The target is a HicB family protein from Cyanophyceae: MKLSIELDTEEDGRFIAAVPEIPGVLVYGFTQQEAIAKAQALALRVLAEQVEHGEATQQLLTLFRLPPELATESIASTST

The starting design is a 68-residue minibinder: MSEEERERLLRRLRVLEEQYEHMLEYKDRRFERYRKAGTEEAMEKIRNFLNQMEYVDEKIKKVEKELQ

Computed backbone of the complex, before any changes:
Amino acid sequence: MKLSIELDTEEDGRFIAAVPEIPGVLVYGFTQQEAIAKAQALALRVLAEQVEHGEATQQLLTLFRLPPELATESIASTST
Amino acid sequence: MSEEERERLLRRLRVLEEQYEHMLEYKDRRFERYRKAGTEEAMEKIRNFLNQMEYVDEKIKKVEKELQ
């Protein structure tokens, strides 16, 4: 799973950073770094809520490698 | 409902409301520009964004109902 940062400028001189893969992750900042950091932080909070409430995508859940006893047997036998 | 479950629901609601507030600000700042452009690409962006706002709003309503 790979999330994108899109960056743009508003007419008032602020920057807007977005994570287009996640609805509603659009954040303003006074610098590019501030906007990017805020968008990344919001994206992580949104994803954390999705995991906690059983709404996470399979791609998100597979960011983690489960303990071997919880993994499927066929996959564990063919990879190292 | 337990206090822990209520706290989890309130935390979820705060994140969803933050998403929606950011989307409202973006809509207020950008949609007039897209409407004036009038291209099919601009109108598709408006439709997609409104669909995303409704998706977030539906999640807010669901959490609010669970908190009742």

The binder's first helix does most of the contacting. It runs from a target helix (Leu42 to His53, with Glu55 just beyond), across a loop and strand (Pro23 to Tyr28), to the target's acidic Glu10, Glu11 and Asp12. All structures and binding effects here are computed predictions, not measurements.

Each step modifies the template, meaning the best design so far. Below, residues belong to the binder unless marked as the target's.

## Step 1: positions 18, 25, 26

Aspartate in place of Glu18, glutamine in place of Glu25 and tryptophan in place of Tyr26 give a large predicted loss. The glutamates originally form salt bridges with target Arg45 and Arg14, while Tyr26 rests on target Ile16 and Leu26. The variant cannot be placed reliably, so the cause stays open.

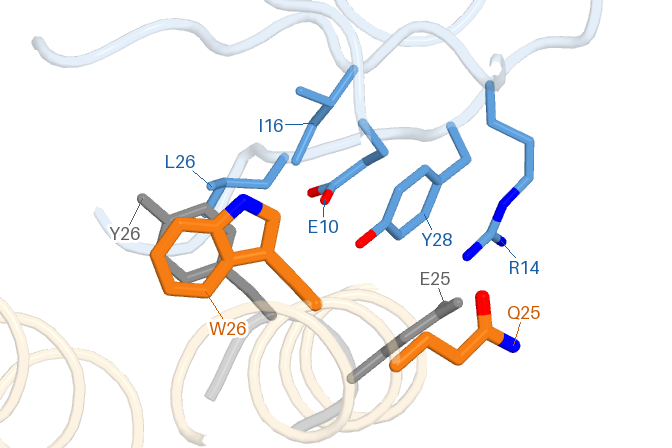
Tryptophan for Tyr26 and glutamine for Glu25 (old gray, new orange), with target Arg14, Ile16 and Leu26 in blue. Dashes in these pictures mark polar contacts in a single prediction; the discussion ignores those that don't recur across predictions.

## Step 2: positions 12, 18, 25, 55

With tyrosine in place of Arg12, arginine in place of both Glu18 and Glu25, and proline in place of Tyr55, predicted affinity decreases. Tyr12 hydrogen-bonds to target Glu55, but both glutamate salt bridges vanish and Arg18 faces the like-charged target Arg45. Proline may also strain the second helix.

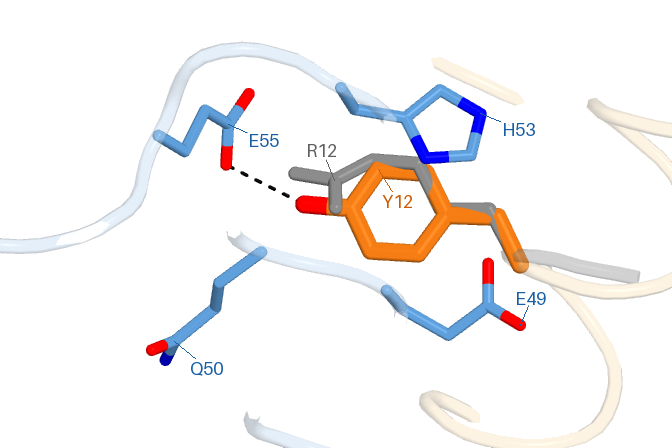
Tyrosine for Arg12, with target Glu49, His53 and Glu55.

## Step 3: positions 22, 25

Leucine in place of His22 and aspartate in place of Glu25 make a poorer predicted binder. Leucine's side chain cannot reproduce histidine's hydrogen bond to the backbone of target Leu26, and the shorter aspartate hardly reaches target Arg14 and Tyr28.

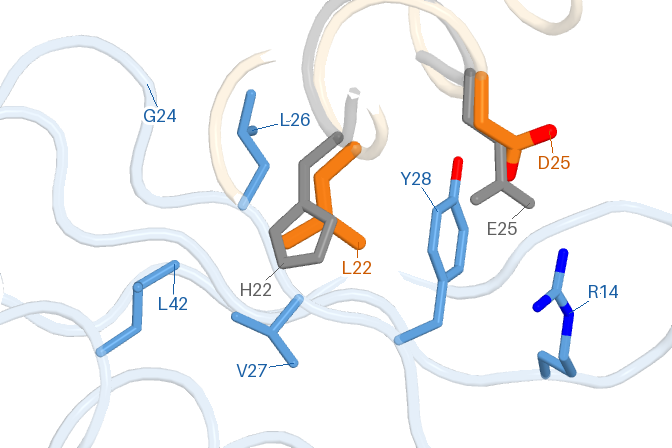
Leucine for His22 and aspartate for Glu25, with target Arg14, Leu26 and Tyr28.

## Step 4: positions 12, 25, 29, 33

Asparagine in place of Arg12, lysine in place of Glu25 and Arg29, and tyrosine in place of Arg33 weaken the modelled interaction. Lys29 still pairs with target Asp12, but these positions give up their salt bridges to target Glu55, Arg14 and Glu10, which probably explains the drop.

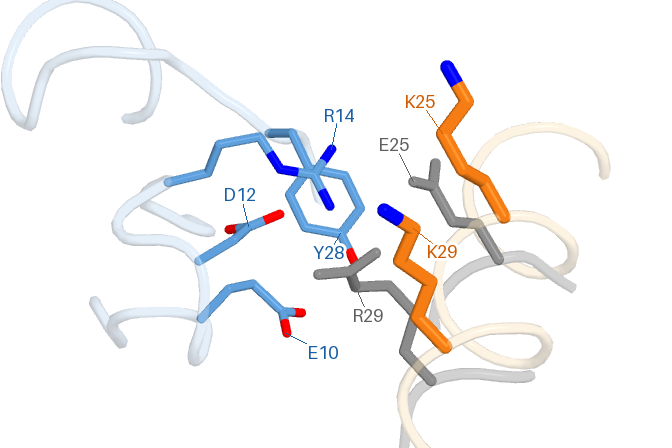
Lysine for Arg29 and Glu25, with target Glu10, Asp12 and Arg14.

## Step 5: positions 9, 12

Tyrosine in place of both Leu9 and Arg12 brings a large predicted gain, and this becomes the template. Leu9 had no stable contact, whereas Tyr9 lies against target His53. Tyr12 trades a salt bridge to target Glu55 for a hydrogen bond and covers target Glu49, His53 and Glu55. Broad rings seem to suit this helix end, though neither change is tested alone.

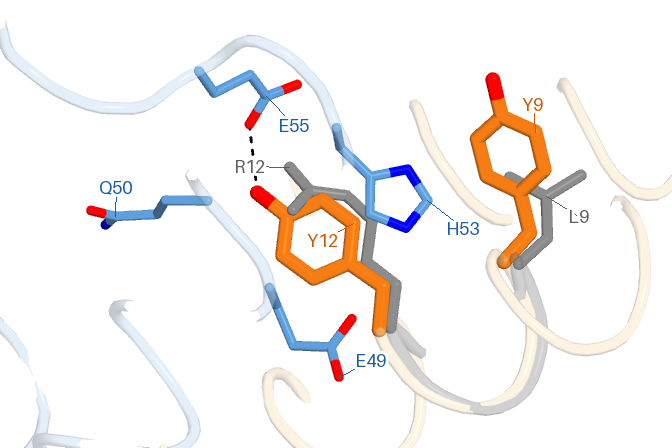
Tyrosine for Leu9 and Arg12, with target Glu49, His53 and Glu55.

## Step 6: positions 9, 11, 15, 55

A variant with phenylalanine in place of Tyr9, alanine in place of Arg11 and Val15, and leucine in place of Tyr55 scores far below the template. No dependable pose emerges. Plausibly, the small alanines cannot replace Arg11's salt bridges to target Glu49 and Glu52, or Val15's packing around target Val46.

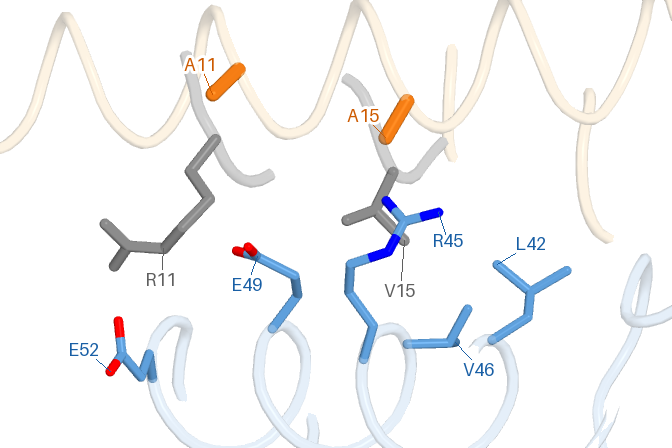
Alanine for Arg11 and Val15, with target Val46, Glu49 and Glu52.

## Step 7: positions 9, 25, 29, 33

Phenylalanine in place of Tyr9, serine in place of Glu25, and tyrosine in place of Arg29 and Arg33 produce a predicted loss. Phe9 still meets target His53, so the likelier cost is the missing salt bridges to target Glu10, Glu11, Asp12 and Arg14.

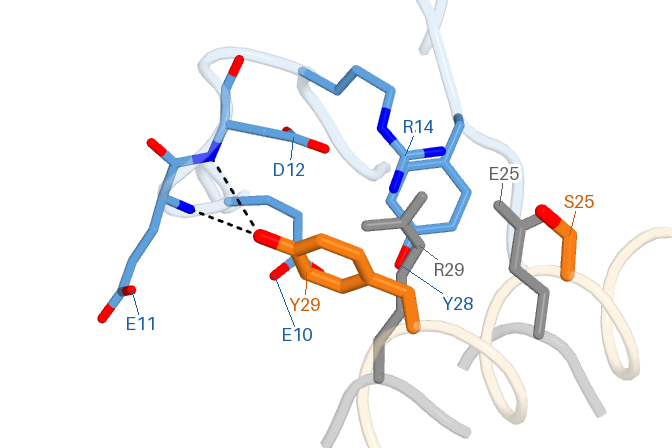
Tyrosine for Arg29 and serine for Glu25, with target Glu10, Asp12 and Arg14.

## Step 8: positions 8, 23, 33

With methionine in place of Arg8, leucine in place of Met23 and lysine in place of Arg33, predicted affinity increases, and all three carry forward. Met8 keeps the backbone hydrogen bond to target His53 and adds packing against target Glu52 and His53, a possible source of the gain. Leu23 still covers target Gly24, and Lys33 retains the salt bridge to target Glu11 but not Glu10.

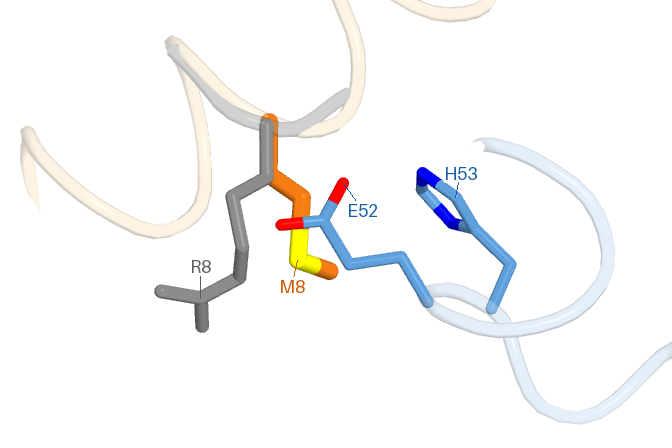
Methionine for Arg8, with target Glu52 and His53.

## Step 9: positions 12, 15

Glutamine in place of Tyr12 and glutamate in place of Val15 make a much poorer predicted binder. Gln12 hydrogen-bonds to target Glu49 and Glu15 pairs with target Arg45, but both positions lose their packing and Glu18 loses its own bridge to that arginine. The new polar contacts apparently cannot compensate.

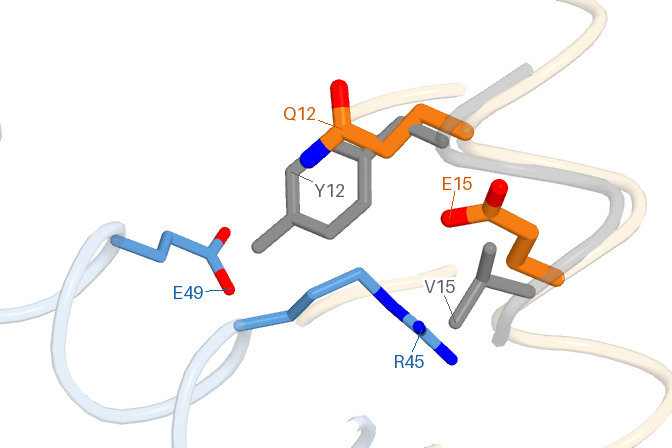
Glutamine for Tyr12 and glutamate for Val15, with target Arg45 and Glu49 and the old binder laid onto the new pose.

## Step 10: positions 9, 19, 49

Asparagine in place of Tyr9, leucine in place of Gln19 and aspartate in place of Phe49 leave the modelled interaction much weaker. Asn9 swaps ring packing on target His53 for a hydrogen bond. Leu19 still packs but loses glutamine's hydrogen bond to the backbone of target Pro23, and Asp49 finds no steady partner. Any of these could contribute.

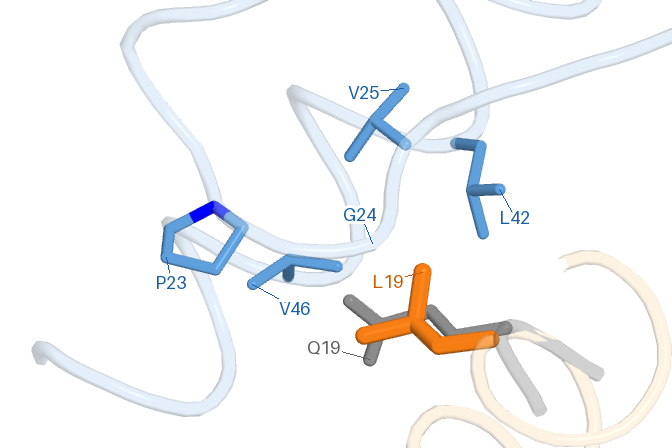
Leucine for Gln19, with target Pro23, Gly24 and Val46.

## Step 11: positions 22, 58

With asparagine in place of His22 and arginine in place of Glu58, predicted affinity is about unchanged, and the template stays. Asn22 preserves the hydrogen bond to the backbone of target Leu26 while losing contact with target Val27. Neither side chain at 58 engages the target consistently.

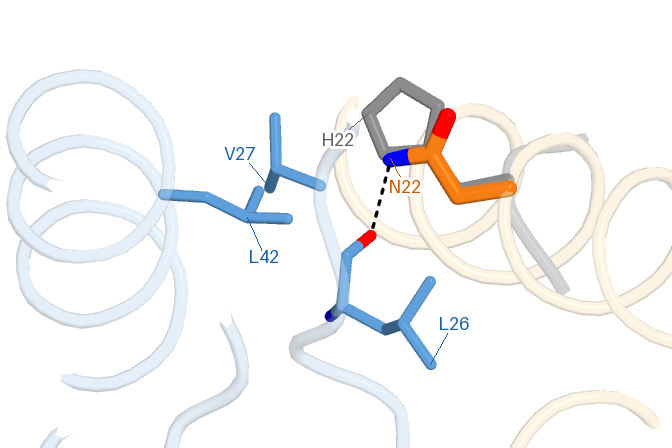
Asparagine for His22, with target Leu26 and Val27.

## Step 12: positions 8, 12, 30

Leucine in place of Met8, histidine in place of Tyr12 and phenylalanine in place of Arg30 cause a large predicted loss. Leu8 lacks methionine's packing, and His12 hydrogen-bonds to target Glu55 without lying against it. Uncharged Phe30 forfeits the salt bridges to target Asp8 and Glu10, so both ends of the interface probably suffer.

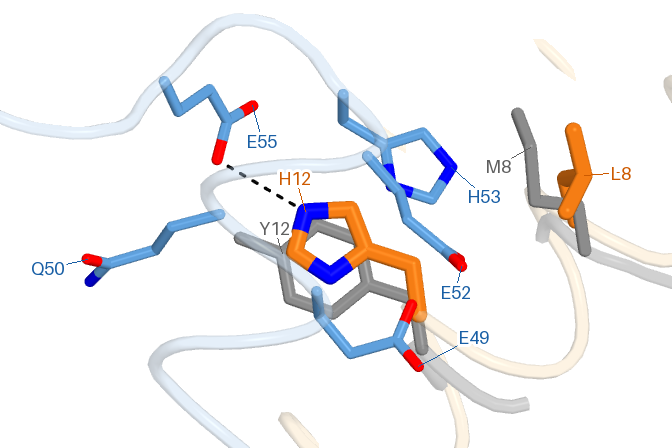
Histidine for Tyr12 and leucine for Met8, with target Glu52, His53 and Glu55.

## Step 13: positions 22, 27, 30, 32

Asparagine in place of His22, alanine in place of Lys27, histidine in place of Arg30 and aspartate in place of Glu32 yield a better predicted binder, the new template. Asn22 now hydrogen-bonds to the backbone of target Gly24 as well as Leu26. His30 replaces arginine's salt bridges with a hydrogen bond to target Glu10, and positions 27 and 32 have no lasting contact. Since Asn22 also appears in the neutral step 11, the contacts do not fully explain this gain.

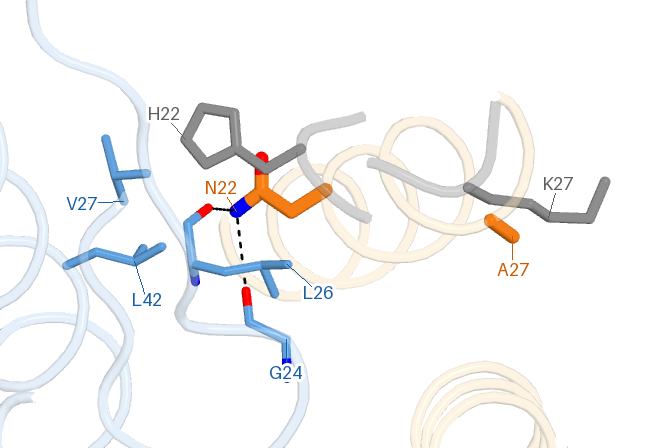
Asparagine for His22 and alanine for Lys27, with target Gly24 and Leu26.

## Step 14: positions 11, 12, 22

With lysine in place of Arg11, phenylalanine in place of Tyr12 and aspartate in place of Asn22, predicted affinity decreases sharply. Lys11 fails to hold target Glu49 and Glu52. Phe12 lacks the hydroxyl that bonded to target Glu55, and the Asp22 carboxylate cannot donate hydrogen bonds to the target backbone as an amide can.

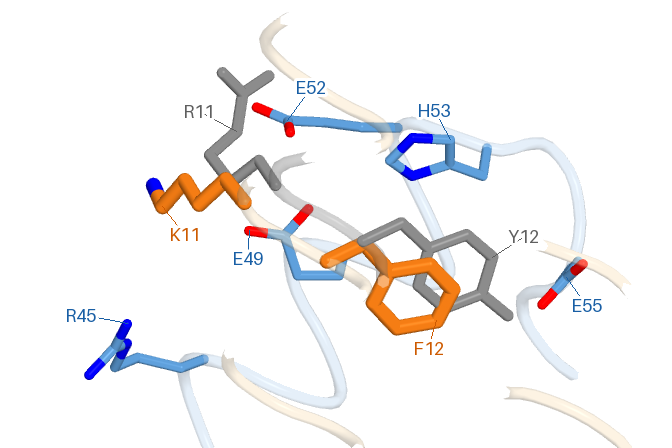
Phenylalanine for Tyr12 and lysine for Arg11, with target Glu49, Glu52 and Glu55.

## Step 15: positions 11, 12, 18, 62

Glycine in place of Arg11, leucine in place of Tyr12, histidine in place of Glu18 and arginine in place of Lys62 together score far below the template. Positions 11 and 18 lose their salt bridges, and Leu12 reaches only target Glu49, likely loosening the hold on the target helix. Arg62 maintains lysine's pairing with target Glu55.

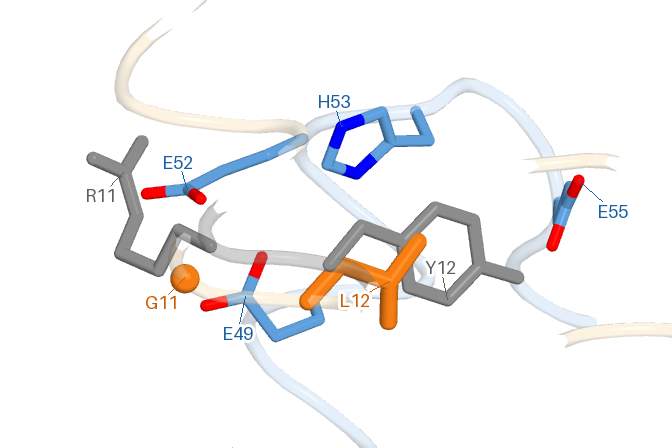
Leucine for Tyr12 and glycine for Arg11, with target Glu49, Glu52 and His53.

## Step 16: positions 18, 22

Valine in place of Glu18 and tryptophan in place of Asn22 greatly weaken the modelled interaction. Val18 still touches target Leu42 but cannot pair with target Arg45. Trp22 spreads over target Leu26, Val27 and Tyr28 without asparagine's backbone hydrogen bonds, suggesting that bulk is no substitute for these polar contacts.

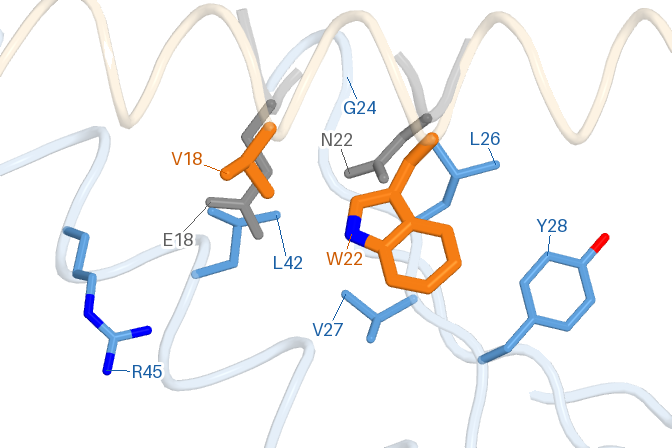
Tryptophan for Asn22 and valine for Glu18, with target Leu26, Leu42 and Arg45.

## What the predictions favor

The best design comes from step 13, includes the changes from steps 5 and 8, and is a far better predicted binder than the start: MSEEEREMYLRYLRVLEEQYENLLEYADRHFDKYRKAGTEEAMEKIRNFLNQMEYVDEKIKKVEKELQ

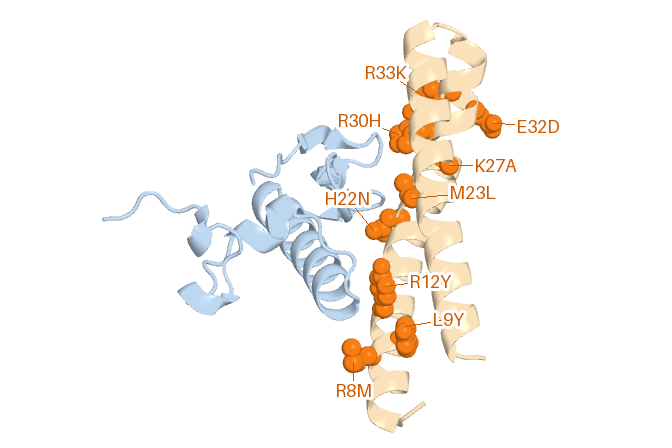
The final complex, with the target pale blue, the binder pale orange and side chains that differ from the start as orange spheres.

Because changes come in groups, preferences at single positions are inferences. Around target His53, the predictions favor broad packing from Met8, Tyr9 and Tyr12, with the Tyr12 hydroxyl reaching target Glu55. Along the target helix they favor Arg11 for its glutamates, a compact hydrophobic Val15, and Glu18 opposite target Arg45.

In the middle, they favor side chains that hydrogen-bond to the target backbone: glutamine at 19 and asparagine or histidine at 22. Farther along, Glu25 and Tyr26 rest on the target's strands, while Arg29 and a basic residue at 33 complement its acidic patch.

The changes to avoid are those that accompany predicted losses: replacing Arg11, Tyr12, Val15, Glu18 or Glu25, putting hydrophobic residues at 19 or 22 or an acid at 22, and stripping the positive charge from 29 and 33.